# Side-chain changes in a nanobody against SsgB

The starting design is a 124-residue nanobody modelled against the strands and adjoining loops of the sporulation-specific cell division protein SsgB. Every structure and outcome here comes from prediction, not from experiment.

Target: MSVVEQYARAHIVTDEEDPGAVPVVLRYDPDRDPRSVRVGLPGPHEWTFSRALLERGLRAPVESGAVRVWPCGRVQAVVEFHSDNGVEVVQFESKTLVRFLRRTYTEEPVGA

Starting design: EVQLVESGGGLVQPGGSLRLSCAASGFTILKSFMIGWVRRAPGKGEELVARIMVKFGHTSYADSVKGRFTISADISKNTAYLQMNSLRVEDTAVYYCAKIRRGRLGGGEEYYYWGQGTLVTVSS

Modelled complex:
């Protein structure tokens, strides 16, 4: 089973006008945990959360623990990361997340 | 300078309703990251009960108030509101309107309270 690693660009929502897209990394490591995905933002910042939550959040608002996912219009989705240090809100193109998820199912252990 | 002025609190019977207002100045709520209502009651600490990202029209609520409270905004008045229905004794608290800080990569959830809060008392 292979690690899925997808480099993409996303927008971090701020209280300033158009901060521009930033590089992000989407990771799935089925040997480590076949049920979770990781999102890496610039710097040492990485969040781990349920793949199923991400998938459901593309269709309707959902939340579990520190993560909320909701569709934004027809072609975007928003992921919120809540921590003791604040809320990060990241806006993705839905197709980027869909492509990543499809790749993770190719690497998923059979029967998992 | 950033200011948030709360009003609309008072004494109400269980099952009653109140509408809180939060007039903002020194910033535009449409362009803000997030606005919310935080309450403080003895023994409970601070609880974010409702929040709105006005830019997206997206709201969310604490489980304790879902279905009873509604947060909204009037962009023309630069004001946020909390409509509180079906009030319960446990909703008794001082309610603060807060400008919610975006977490830096690794930053914290911090509320910027700029007013005195408004007391809501739910009692028979």
């Amino acid at each position: 089973m292979s690690v899925v690693e997808q480099y993409a660009r996303a927008h971090i929502v701020t209280d300033e006008e158009d901060p521009g897209a930033v590089p992000v990394v989407l990771r799935y490591d089925p040997d480590r945990d076949p049920r979770s995905v990781r999102v890496g933002l610039p710097g040492p910042h990485e969040w781990t959360f349920s793949r199923a939550l991400l998938e459901r959040g593309l269709r309707a608002p959902v939340e579990s623990g520190a993560v909320r996912v909701w569709p934004c219009g027809r072609v975007q989705a928003v992921v919120e990361f809540h921590s003791d240090n604040g809320v990060e809100v990241v806006q993705f193109e839905s197709k980027t997340l869909v492509r990543f998820l499809r790749r993770t199912y190719t690497e998923e252990p059979v029967g998992a | 300078e950033v200011q948030l002025v709360e009003s609309g609190g008072g004494l109400v019977q269980p099952g009653g309703s109140l509408r809180l207002s939060c007039a903002a100045s020194g910033f535009t709520i449409l362009k803000s990251f997030m606005i919310g209502w935080v309450r403080r009651a003895p023994g409970k600490g601070e609880e974010l009960v409702a929040r709105i990202m006005v830019k997206f029209g997206h709201t969310s609520y604490a489980d304790s108030v879902k279905g009873r409270f509604t947060i909204s905004a009037d962009i023309s008045k630069n004001t946020a509101y909390l409509q509180m229905n079906s009030l319960r004794v446990e909703d008794t608290a001082v309610y603060y309107c807060a400008k919610i800080r975006r977490g830096r990569l690794g930053g914290g959830e911090e509320y910027y309270y700029w007013g005195q809060g408004t007391l809501v008392t739910v009692s028979s």

Numbering runs sequentially along each chain rather than by an antibody scheme. In CDR1, F33 rests on target V13, V87 and V89. CDR2 sets M53 against target V89, and F56 and H58 against target W70, while its R51 pairs with target E80. In CDR3, K99 and R102 form salt bridges with target D15 and E88. Each mutant is compared with its parent, the best design up to that point.

## E110N

The CDR3 change E110N leaves the ranking about level. The glutamate has no steady partner, and asparagine only grazes target residues D84 to V87. The parent is kept.

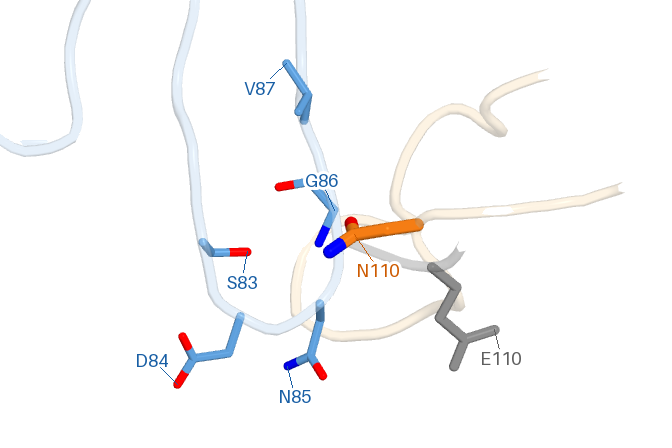
E110N beside target S83 to V87, with the old side chain gray, the new one orange and target residues blue. Throughout, dashed lines are the polar contacts of just the one model drawn; the text goes by what most predictions agree on, which may be fewer bonds.

## G108R

G108R, also in CDR3, is computed to be neutral and is not retained. Glycine brushes target D84 and N85, and arginine, for all its length and charge, merely brushes N85.

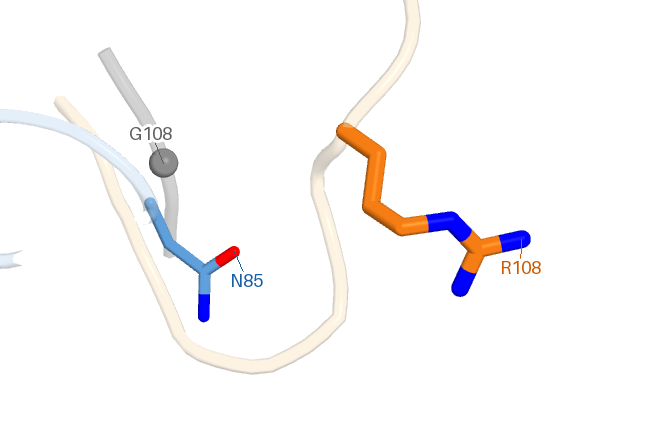
G108R near target N85, with the old binder laid onto the new pose.

## M53Y+R102Y

The M53Y+R102Y mutant ranks worse. In the parent, M53 lies on target V89, while R102 lies on target T14 and pairs with E88. With both tyrosines, the binder cannot be placed reliably. Crowding at 53 or loss of the charge at 102 could be responsible.

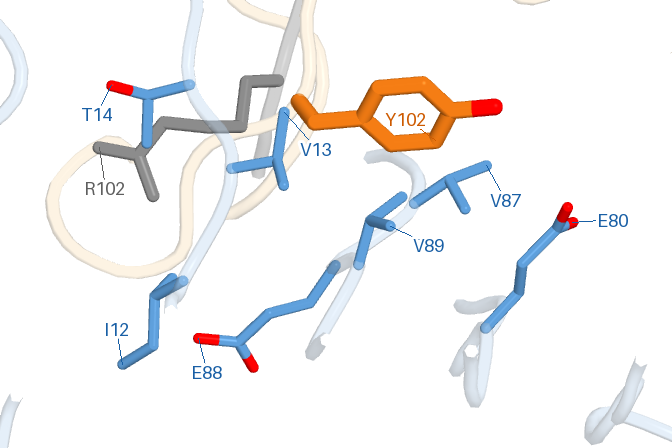
R102Y among target residues including T14, V87 and E88.

## E109H

E109H makes no appreciable difference, and the parent stands. Neither side chain at this CDR3 position holds a target contact, although binder F33 gains one with target D15.

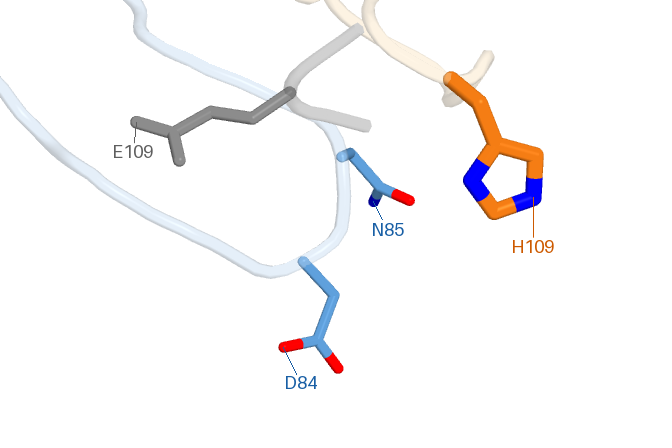
E109H near target D84 and N85, with the old binder superposed on the new pose.

## H58W+G106Y

Together, H58W+G106Y are computed to be strongly unfavorable. The parent's H58 both packs against and hydrogen-bonds to target W70, whereas G106 in CDR3 skims target H45 and N85. The mutant has no dependable pose. Either larger ring may fit poorly, but their effects cannot be separated.

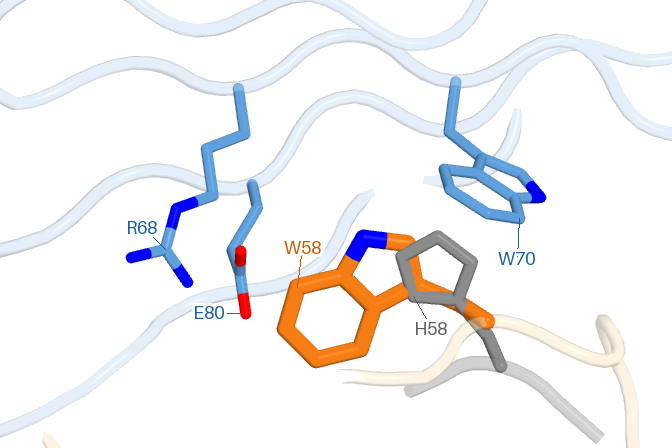
H58W with target R68, W70 and E80.

## R101S

R101S ranks better and becomes the parent. This CDR3 arginine scarcely reaches target V87, whereas serine hydrogen-bonds to target D15. The pose shifts, and binder R102 gains backbone hydrogen bonding with D15. Binder F33 takes over from R102 in packing on target T14, and binder L105 stops packing on target E88. A small hydroxyl side chain plausibly lets CDR3 settle against the D15 loop.

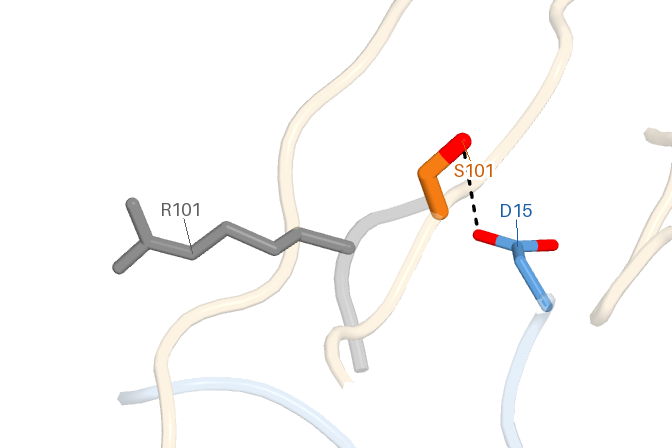
R101S beside target D15.

## E110N on the R101S parent

In this background, E110N is computed to be favorable and is carried forward. Binder E110 now lies on target G86 and hydrogen-bonds to the backbone of target N85 and V87. Asparagine keeps these contacts, while binder R102 regains target T14 and loses a bond to the V87 backbone.

The contacts alone do not explain the gain. A neutral amide may suit a segment flanked by target D84 and E88 better than a carboxylate does. That would matter only once position 110 is engaged, which fits the neutral result in the starting design.

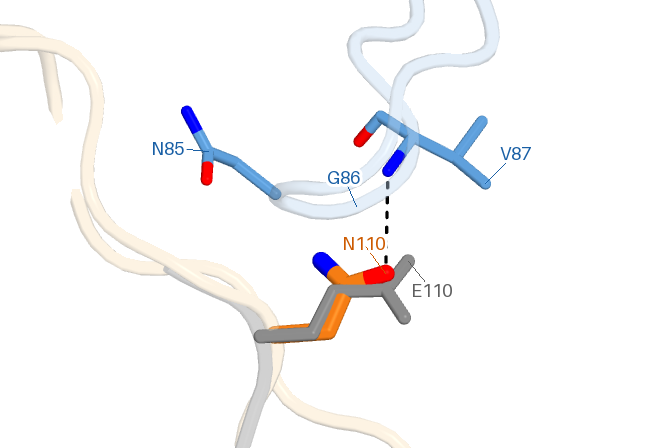
E110N with target N85, G86 and V87.

## F33P+R104A

F33P+R104A ranks far worse. Binder F33 covers target V13, T14 and V89 and bonds through its backbone to D15, whereas proline only rests against D15. In CDR3, alanine gives up the contacts of R104 with target E16 and P19 for a backbone bond to E88. The pose moves, and binder S101 loses its bond to target D15. Proline lacks both an aromatic ring and a backbone NH, a likely cost, though R104A may contribute.

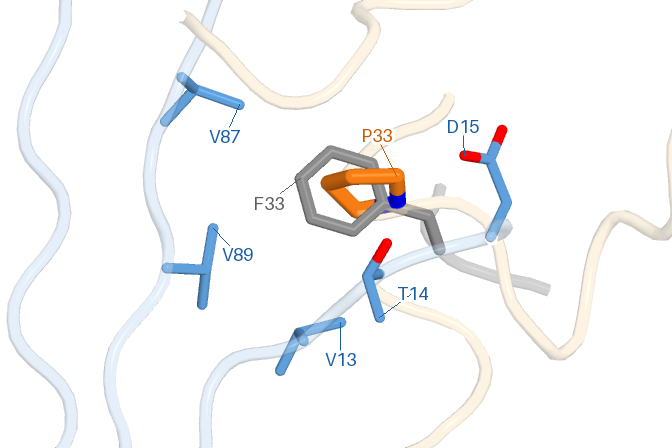
F33P with target V13, T14, D15, V87 and V89.

## H58M

On its own, H58M is computed to be unfavorable. Methionine still touches target W70 and extends to V78 and E80, but the hydrogen bond to W70 disappears. Binder F56 also leaves W70, and binder S60 loses its bond to target R68. Broader packing apparently cannot replace a compact ring that also hydrogen-bonds.

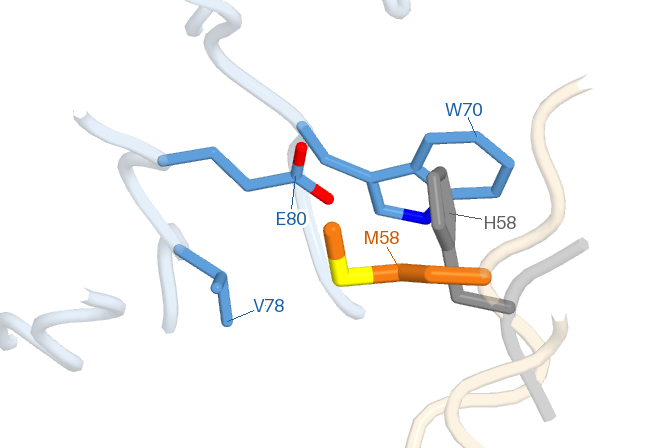
H58M with target W70, V78 and E80.

## M53N

With M53N, the design ranks far worse. Methionine lies against target W70 and V89 in the parent, and the mutant yields no trustworthy placement. A short, polar amide is probably a poor match for this nonpolar patch.

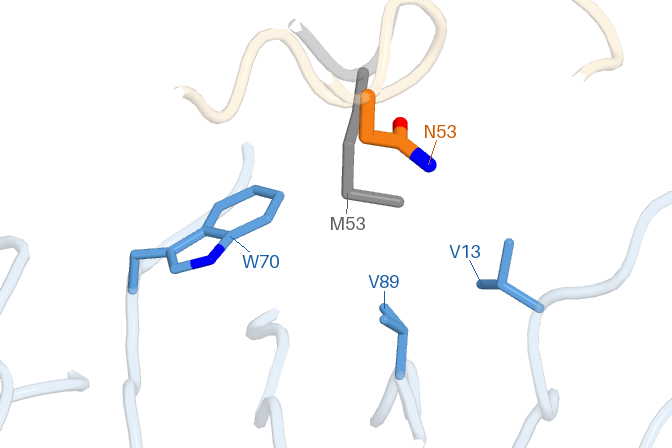
M53N with target V13, W70 and V89.

## R104Y+E109S

R104Y+E109S ranks alongside the parent and is not adopted. Tyrosine loses the packing on target E16 and P19 but preserves the backbone bond to E16. Serine meets target N85 as glutamate does. Neither original side chain seems essential here.

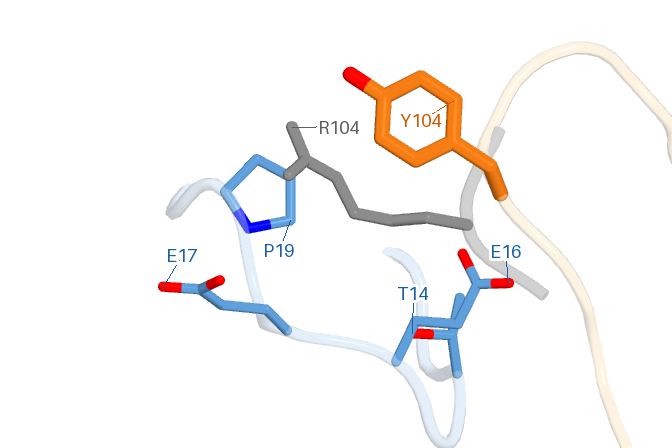
R104Y with target T14, E16, E17 and P19.

## K31N+H58M

The pair K31N+H58M ranks worse. Position 31 in CDR1 stays at the fringe of target T14 and D15. Methionine at 58 again forfeits the hydrogen bond to target W70, and binder F56 again leaves that ring. The resemblance to H58M alone points to position 58 as the likely cause.

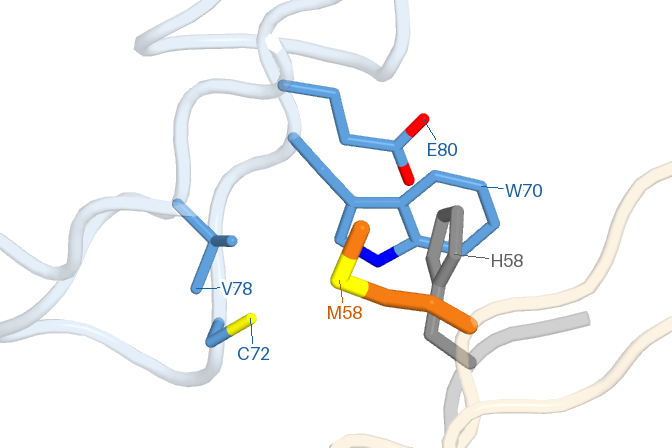
H58M with target W70, C72, V78 and E80.

## M53L+G107P

M53L+G107P is computed to be favorable, and both changes pass into the parent. Leucine keeps the contact with target V89, though not with W70. Proline in CDR3, like the glycine before it, only grazes target H45. Binder K55 gains a hydrogen bond to the backbone of target T14, while binder R104 loses its backbone bond to target E16. Leucine may fit the patch more snugly, or proline may stiffen the loop, but no mutant isolates either.

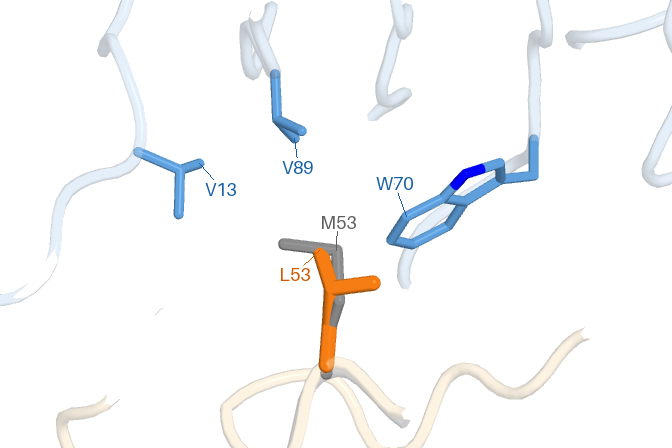
M53L with target V13, W70 and V89.

## I100A+E109R

The CDR3 changes I100A+E109R are computed to be strongly unfavorable. Their own contacts explain little: position 100 hardly meets target D15 in either form, and position 109 loses only a glancing touch on target N85. Yet the pose shifts, breaking the hydrogen bonds from binder F33, K55 and H58 to target D15, T14 and W70, respectively. Isoleucine may support the loop's shape, or the charge reversal may disturb it.

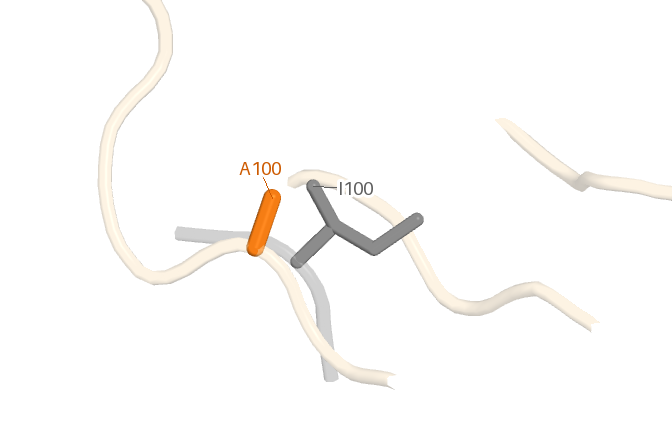
I100A, with no target residue close enough to be drawn.

## H58P

H58P ranks far worse than the parent. Histidine contacts target P61 and W70, whereas proline contacts W70 and C72 without the hydrogen bond. Binder F56 comes off both W70 and C72, and binder K55 loses its bond to target T14. Beyond removing a polar ring, proline may distort the CDR2 backbone.

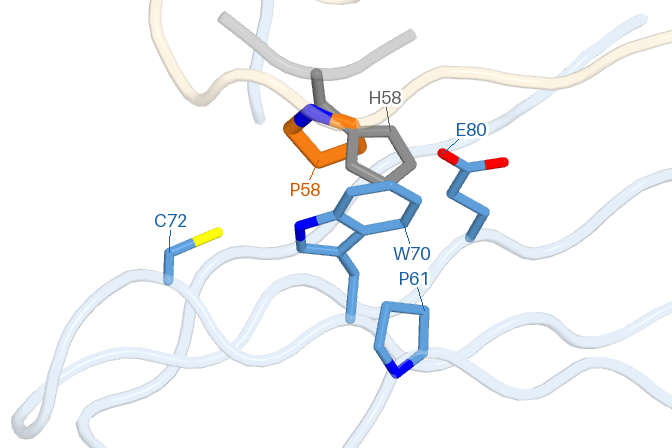
H58P with target P61, W70, C72 and E80.

## H58R+E109R

H58R+E109R is computed to be unfavorable. Arginine at 58 preserves the packing on target P61 and W70 but not the hydrogen bond, and position 109 remains marginal to target N85. The missing bond fits the methionine and proline results, although E109R may share the blame.

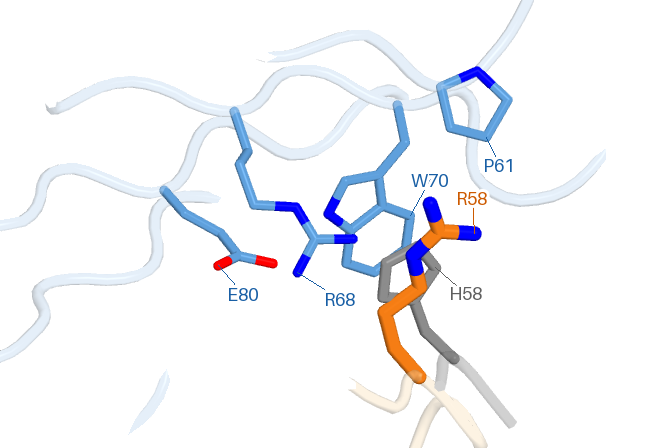
H58R with target P61, R68, W70 and E80.

## M53L+R101S+G107P+E110N

The best design overall carries M53L+R101S+G107P+E110N. It ranks far better than the start, and its interface is predicted with confidence.

Final design: EVQLVESGGGLVQPGGSLRLSCAASGFTILKSFMIGWVRRAPGKGEELVARILVKFGHTSYADSVKGRFTISADISKNTAYLQMNSLRVEDTAVYYCAKISRGRLGPGENYYYWGQGTLVTVSS

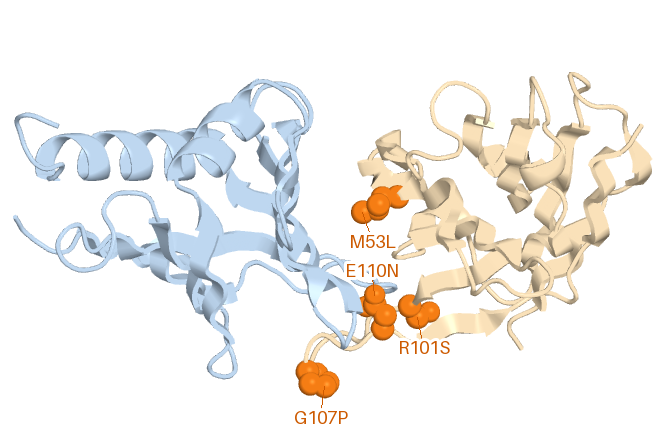
The whole final complex, with the target pale blue, the binder pale orange and the side chains that differ from the start as orange spheres.

## What SsgB asks of a binder

The predictions favor nonpolar cover over target V13, W70 and V89, supplied by aromatic rings at binder positions 33 and 56 and by leucine or methionine at 53. At 58 they favor histidine, which both packs on and hydrogen-bonds to target W70. Every mutant that replaces it ranks worse.

Around this core, binder R51, K99, R102 and R104 pair with target E80, D15, E88 and E16, respectively, though the charge at 104 appears dispensable. In CDR3, the predictions prefer a small serine to arginine at 101, even though its bond to target D15 is not evident in the final model. With serine in place, they prefer a neutral amide at 110.

The changes to avoid are a short polar residue at 53, loss of the histidine at 58 and, on the evidence of paired changes only, F33P+R104A, M53Y+R102Y and I100A+E109R. The single changes tried at the peripheral positions 108 and 109 bring no predicted benefit.